Side-chain swaps in a minibinder against a LytTR family protein

The target was a LytTR family DNA-binding domain-containing protein from Eubacteriales.

Target sequence: MKQINIRFEQDKTLDSIDVVIRAGEKDRDVESLIDQLSQNKPQKLTLLDKNDCPCVVDKNDVITVTSDGKQVRVITKKGIFTAKQTLQNVEESLSSRMFLRISRFELINLSMVRKYDFTIGGTLRIEFNNGMETWASRRYIPLIRQRLSGEEGYLC

Starting binder sequence: SETLEEEARRAYKVLEKIKDLARKLKEASEEEKDELRDDLIDELANFRGFFASPKMEPYVVATPKIFAEFVEEVAKMDEEEFVEYYKEVMS

The predicted pose of the binder on its target:
Amino acid sequence: MKQINIRFEQDKTLDSIDVVIRAGEKDRDVESLIDQLSQNKPQKLTLLDKNDCPCVVDKNDVITVTSDGKQVRVITKKGIFTAKQTLQNVEESLSSRMFLRISRFELINLSMVRKYDFTIGGTLRIEFNNGMETWASRRYIPLIRQRLSGEEGYLC
Amino acid sequence: SETLEEEARRAYKVLEKIKDLARKLKEASEEEKDELRDDLIDELANFRGFFASPKMEPYVVATPKIFAEFVEEVAKMDEEEFVEYYKEVMS
């Protein structure tokens, strides 16, 4: 494994992150770094719109995934869509780092959460950036706390 | 595949569970309350899943306080009233 030297250069004109890999040659170590940084998995979901027509939804637009026990709904910034997969299959297909199960029937996108509020009775109220809210049951709170304590940049 | 009426009746069964859990919670000992609260939250999330539809007004589904008030209102309906209401809203 090659030695890696990292430095940060501030450029306030950027609203993204530029990563420059400098090496003597583009070998397997370099390709592995590129793969890790590039998120080479698809970031799209194929869902059904209100007319049952297939559409493609960006995974980063997803706020929550919820189920009525048979149908799985995907609530996004752009509307509500239907998944043809089970909630478990959707959970497995999504990045575990981005999505968290908060009940038997609901997943949340951690990047969309504005704040977490405990309520009377040990439940957890979750507020999303768009003003939507939901609850996590008490049995899921330890898993939520564990995920948040291991994640940089989580909100209180 | 499930018809809209079948879906409505399945949603009504969840509503009945919510009503039963809420009643039990009022009568429960402190030892029982935690499990009943967890079950109630699960069934509320399940019920919300029925109304998380492209045809529903998002603020009803997305605002827990408004949704709880909505649940209290539809809980006043009998099954046939609820089924007709559900079919109208989801059609």
């Amino acid at each position: 494994m090659k030695q890696i030297n990292i430095r940060f250069e501030q450029d306030k004109t950027l609203d993204s992150i530029d990563v420059v890999i400098r090496a003597g040659e583009k070998d397997r170590d370099v390709e592995s770094l590129i793969d890790q940084l590039s998120q080479n998995k698809p970031q799209k979901l194929t869902l059904l719109d209100k007319n049952d027509c297939p559409c493609v939804v960006d995974k980063n637009d997803v706020i929550t995934v919820t189920s009525d026990g048979k149908q799985v709904r995907v609530i996004t910034k752009k509307g509500i869509f239907t998944a043809k997969q089970t909630l478990q299959n959707v959970e497995e297909s999504l990045s575990s780092r981005m999505f968290l199960r908060i009940s038997r029937f609901e997943l949340i996108n951690l990047s969309m959460v504005r704040k977490y509020d405990f309520t009377i009775g040990g439940t957890l109220r979750i507020e999303f950036n768009n003003g939507m809210e939901t609850w996590a049951s008490r049995r899921y709170i330890p898993l939520i706390r564990q995920r948040l304590s291991g994640e940089e940049g989580y909100l209180c | 595949s499930e018809t809209l009426e079948e879906e409505a009746r399945r949603a009504y069964k969840v509503l009945e569970k919510i009503k039963d859990l809420a009643r039990k919670l009022k009568e429960a000992s402190e030892e029982e309350k935690d499990e009943l609260r967890d079950d109630l939250i699960d069934e509320l999330a399940n019920f919300r899943g029925f109304f998380a539809s492209p045809k529903m007004e998002p603020y009803v589904v997305a605002t827990p306080k408004i949704f709880a008030e909505f649940v209290e209102e539809v809980a006043k309906m009998d099954e046939e009233e609820f089924v007709e209401y559900y079919k109208e809203v989801m059609s």

All structures and outcomes described here came from computation, and no affinity was measured.

The first design carried Pro64→Asn in binder helix 4, where proline rested against target Glu133 and Trp135. The modelled interaction became much stronger, and this became the working design. Asn64 kept both contacts, hydrogen-bonded to Glu133 through its backbone, and bonded to the backbone of target Thr134. Proline lacks an amide hydrogen, so supplying donors beside this target strand probably helped.

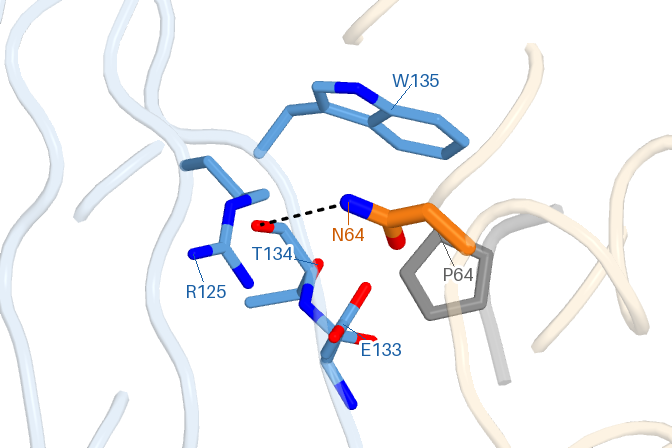
Pro64→Asn near target Glu133, Thr134 and Trp135, with the old side chain gray, the new one orange and target residues blue. Each close-up shows one of several predicted models, with close polar atoms joined by dashes; the discussion ignores those that don't recur across predictions.

Ala45→Val enlarged a helix 2 residue that grazed target Thr66, Ser67, Ser103, Phe105 and Glu106. Predicted affinity was essentially unchanged, and the swap was not kept, since only improvements entered the working design. Valine pressed against Phe105 and Glu106, but binder Asp42 lost packing and a hydrogen bond with target Arg104, perhaps cancelling any gain.

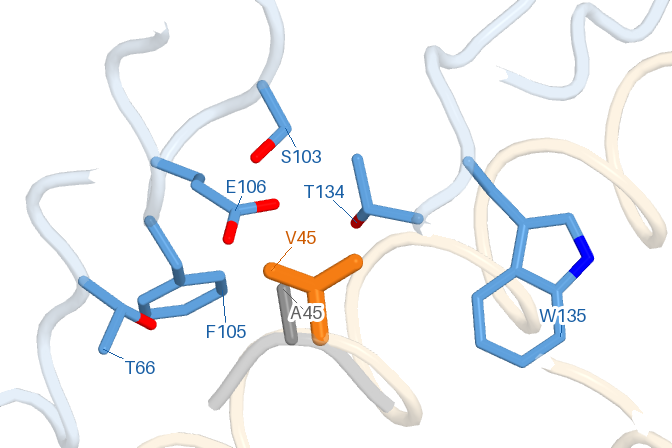
Ala45→Val beside target Thr66, Phe105 and Glu106.

Asp34→Phe + Ile41→Leu also altered helix 2. Asp34 had formed a salt bridge with target Arg138, while Ile41 lay against target Thr123, Trp135, Ala136 and Ser137. This design was expected to be a much weaker binder. Phenylalanine touched Arg138 without pairing with its charge, leucine missed Ala136, and binder Asp42 lost contacts with target Arg104 and Phe105. Either swap could have been responsible.

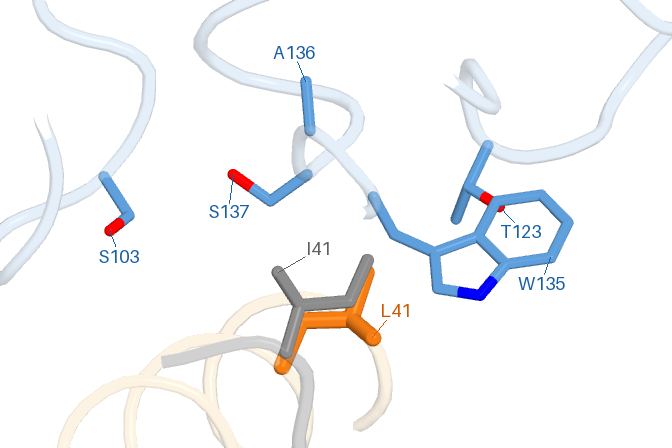
Ile41→Leu among target Thr123, Trp135, Ala136 and Ser137.

Phe50→Tyr added a hydroxyl to a helix 2 ring that leaned on target Asp68. By the model, binding became far less likely. The binder could not be placed reliably, leaving no contacts to explain the result.

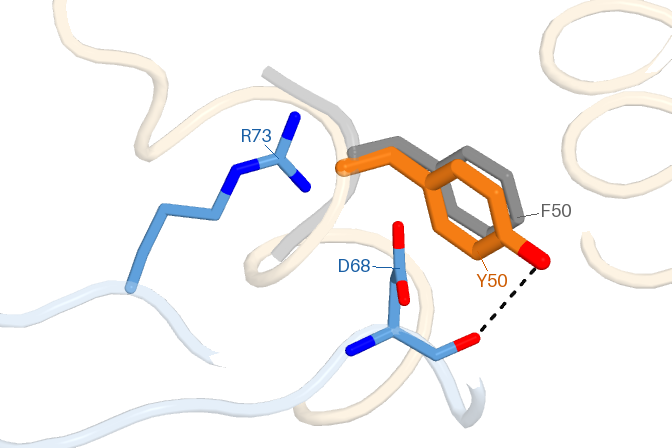
Phe50→Tyr near target Asp68 and Arg73.

Phe50→Asp replaced the same ring beside target Asp68 with a short acid. The swap was expected to reduce affinity greatly. No dependable binding arrangement emerged, plausibly because the ring's packing was gone and like charges would have been brought together.

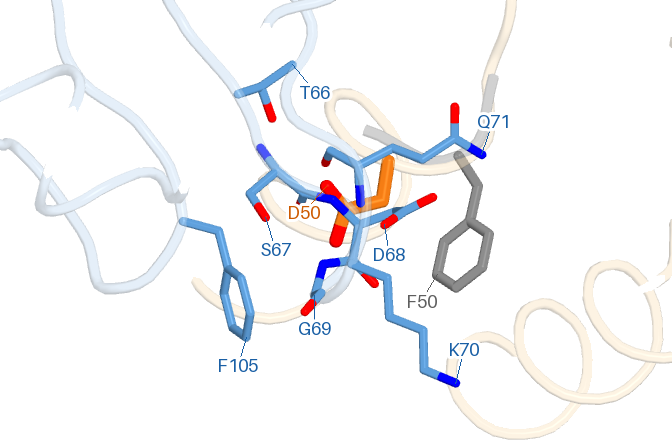
Phe50→Asp, laid onto the earlier design's pose, near target Ser67, Asp68 and Gly69.

In helix 3, Val60→Leu lengthened a side chain in faint contact with target Met132. The modelled interaction weakened sharply. Leucine only brushed target Ile75, Ile80 and Met132, and binder Val61 lost its packing against Ile75 and Met132. The added bulk may have unsettled this hydrophobic patch, outweighing a new hydrogen bond from the backbone of binder Phe50 to target Arg73.

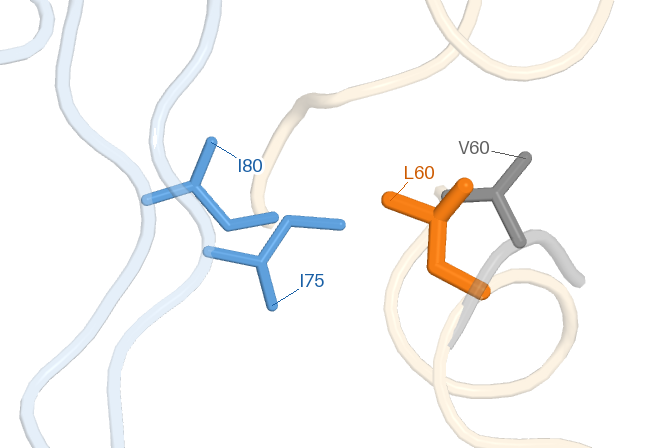
Val60→Leu beside target Ile75 and Ile80.

Asp34→Glu + Phe50→Tyr changed the binder residues that met target Arg138 and Asp68, respectively. A weaker binder than the working design was predicted. Glu34 touched Arg138 without a salt bridge. Tyr50 lay against Asp68 and hydrogen-bonded to its backbone, while binder Arg10 lost its salt bridge to that residue. The missing charge pairs may explain the decline, although the contacts did not show why it was milder than with Phe50→Tyr alone.

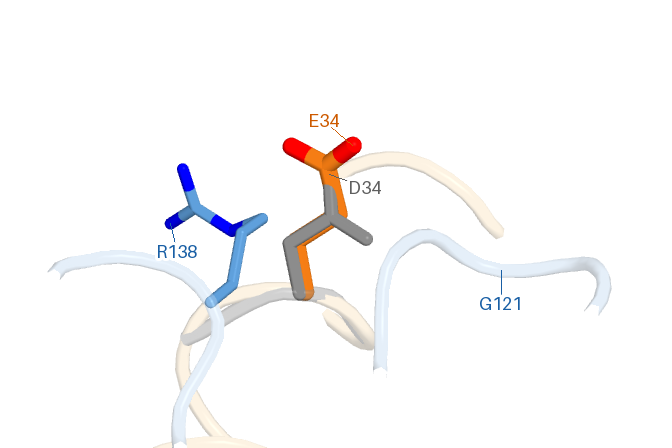
Asp34→Glu near target Gly121 and Arg138.

Asn46→Asp placed a charge on a helix 2 residue that touched target Asp68 and Phe105. The model rated this design much less likely to bind. Its position on the target was uncertain, but repulsion from Asp68 was a reasonable explanation, since the side chain hardly changed in size.

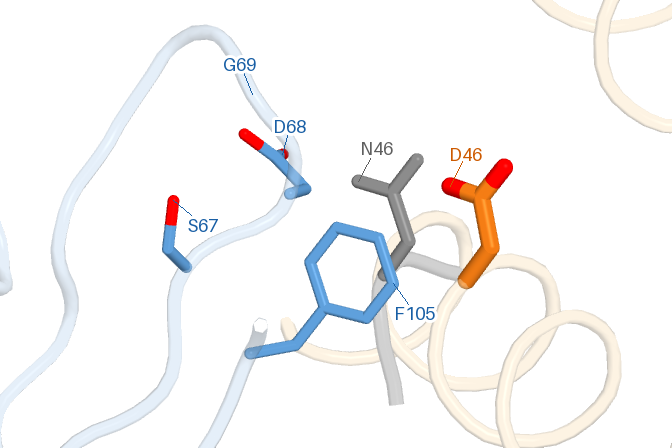
Asn46→Asp beside target Asp68 and Phe105.

Gly49→Lys added a long side chain where helix 2 skimmed target Thr66, Ser67, Asp68 and Arg73. Expected affinity fell steeply, and the model found no convincing complex. There was probably too little room for lysine, whose charge might also have opposed Arg73.

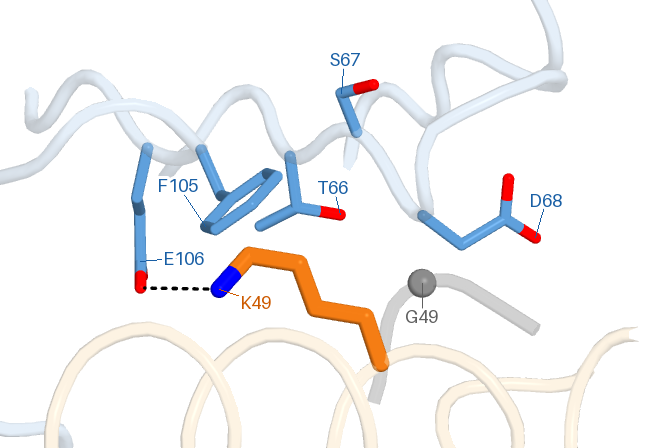
Gly49→Lys near target Thr66, Ser67 and Asp68.

Arg48→Tyr replaced a helix 2 residue lying against target Met132. The modelled interaction got far weaker. Tyrosine met target Thr66 and Ile75 instead, and binder Ile41, Leu44 and Asn46 lost contact with target Ala136, Trp135 and Asp68, respectively. The rigid ring may have changed how the helix was seated.

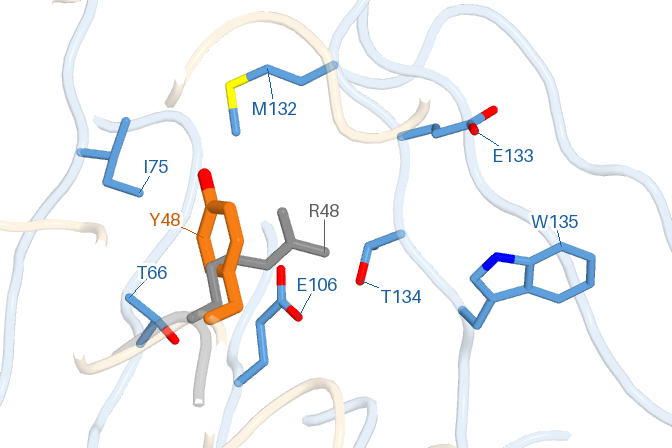
Arg48→Tyr among target Thr66, Ile75, Glu106 and Met132.

Ala45→Val + Thr63→Ile combined the earlier swap near target Phe105 and Glu106 with one in a binder loop, where threonine touched target Glu133. The pair was expected to reduce affinity. Valine made the same contacts as before, while isoleucine found no stable partner. Because Ala45→Val alone had been neutral, the loop swap was the likelier cause, by itself or in combination.

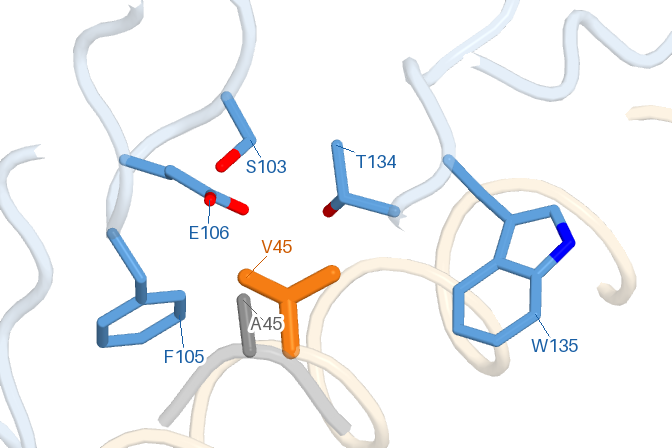
Ala45→Val beside target Ser103, Phe105 and Glu106.

Glu57→Lys reversed the charge of a helix 3 residue resting on target Ile80. By the model, binding was about equally likely, and glutamate was retained. Lysine also rested on Ile80, suggesting that the contact depended on the carbon stem of the side chain more than on its charge.

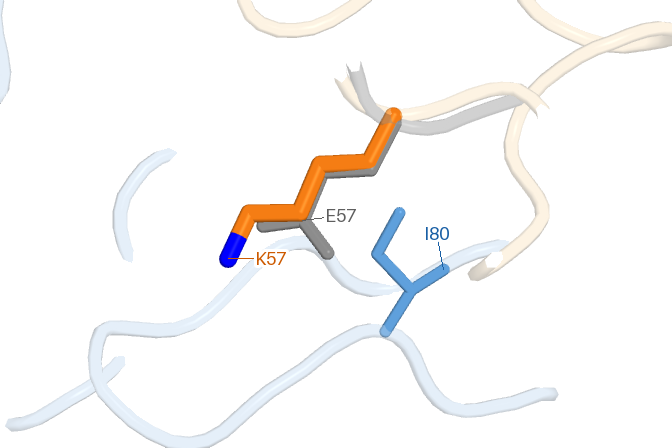
Glu57→Lys next to target Ile80.

Asn46→Leu put a hydrophobic group where the binder's amide had met target Asp68 and Phe105. This design was expected to be a weaker binder. Leucine kept both contacts, but binder Ile41 lost target Ala136, and binder Asp42 lost Phe105 and its hydrogen bond to target Arg104. Together with the aspartate result, this suggested a preference for a neutral, polar residue.

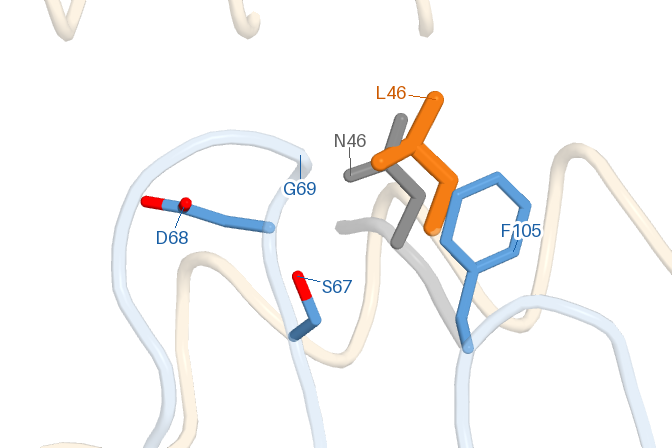
Asn46→Leu beside target Asp68, Gly69 and Phe105.

Arg10→Lys + Ala45→Ser spanned helices 1 and 2. Arg10 had held target Asp68 by a salt bridge and a hydrogen bond to its backbone, and also touched target Lys70. Ala45 sat lightly against target Phe105, Glu106 and their neighbours. Binding became far less likely by the model, which gave no trustworthy placement. Lysine may have been unable to reproduce arginine's hydrogen bonding, but neither swap was tested alone.

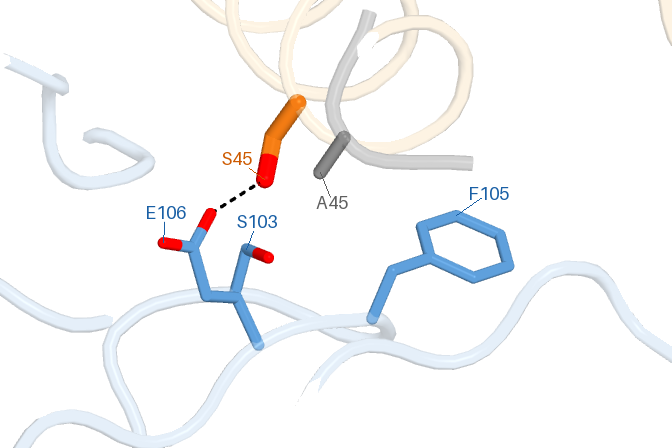
Ala45→Ser near target Ser103, Phe105 and Glu106.

Phe50→Lys exchanged the helix 2 ring that rested on target Asp68 for a flexible, positively charged side chain. The modelled interaction got much weaker. No well-defined complex was obtained, despite the chance to pair with the charge of Asp68. With tyrosine and aspartate also disfavored, the position appeared to need the shape and nonpolar surface of phenylalanine.

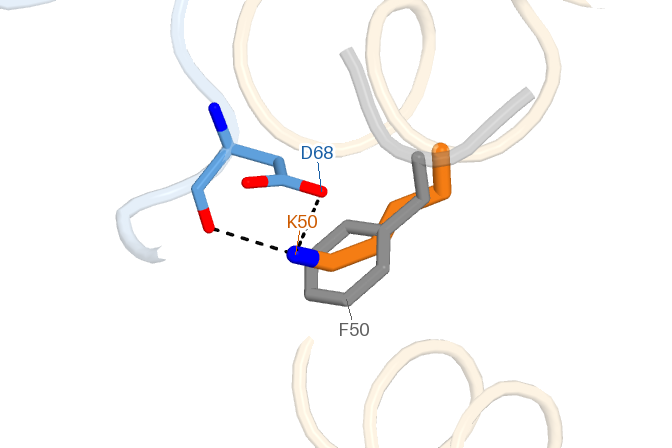
Phe50→Lys next to target Asp68.

Ser53→Thr + Asp78→Ser changed two binder loop residues. Ser53 just reached target Ile80, and Asp78 had no persistent target contact. The pair was expected to enhance affinity and entered the working design. Thr53 grazed target Arg73 and Ile80, Ser78 remained unengaged, and binder Asp38 and Asn46 lost contact with target Ser137 and Asp68, respectively. These contacts did not explain the gain, and neither swap could be credited separately.

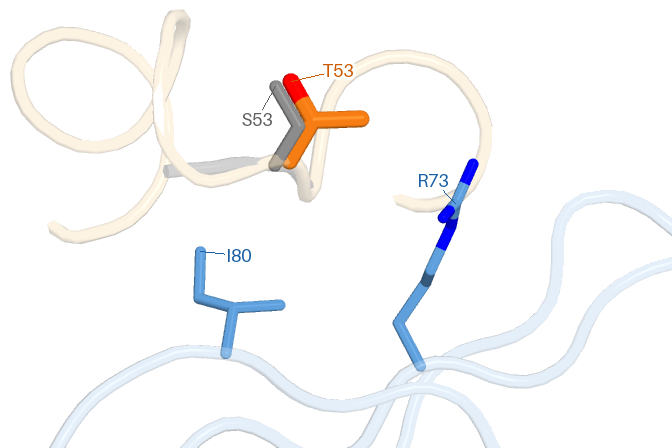
Ser53→Thr near target Arg73 and Ile80.

The best design overall carried Ser53→Thr + Pro64→Asn + Asp78→Ser. It was expected to be a much stronger binder than the starting design, and its interface was predicted with confidence.

Final binder sequence: SETLEEEARRAYKVLEKIKDLARKLKEASEEEKDELRDDLIDELANFRGFFATPKMEPYVVATNKIFAEFVEEVAKMSEEEFVEYYKEVMS

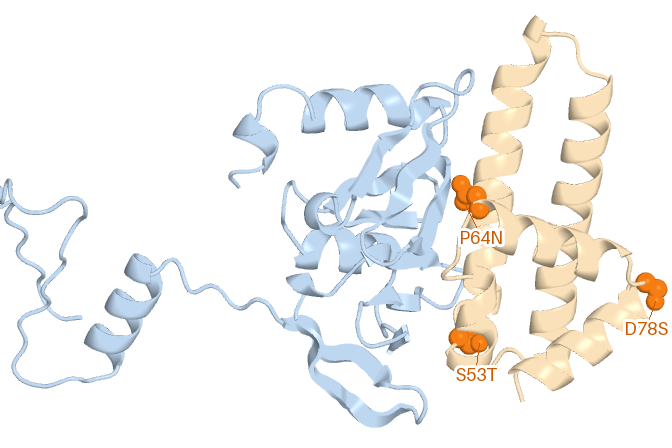
The final complex, with the target pale blue, the binder pale orange and the side chains that differ from the start as orange spheres.

The predictions favored a binder that hydrogen-bonded along the target strand at Glu133 and Thr134, with asparagine in place of proline at binder position 64 giving the clearest gain. Nonpolar packing surrounded these bonds: binder Ile41, Leu44 and Phe67 covered target Trp135, and binder Val61 met target Ile75, Ile80 and Met132. Binder Arg10 and Asp42 supplied complementary charges to target Asp68 and Arg104, respectively. Along binder helix 2, the model preferred a neutral amide at position 46, arginine at 48, glycine at 49 and phenylalanine at 50, while tolerating valine at 45. Position 57 accepted either charge. The predictions argued against an acid or leucine at 46, tyrosine at 48, added bulk at 49 or 60, and polar or charged groups at 50.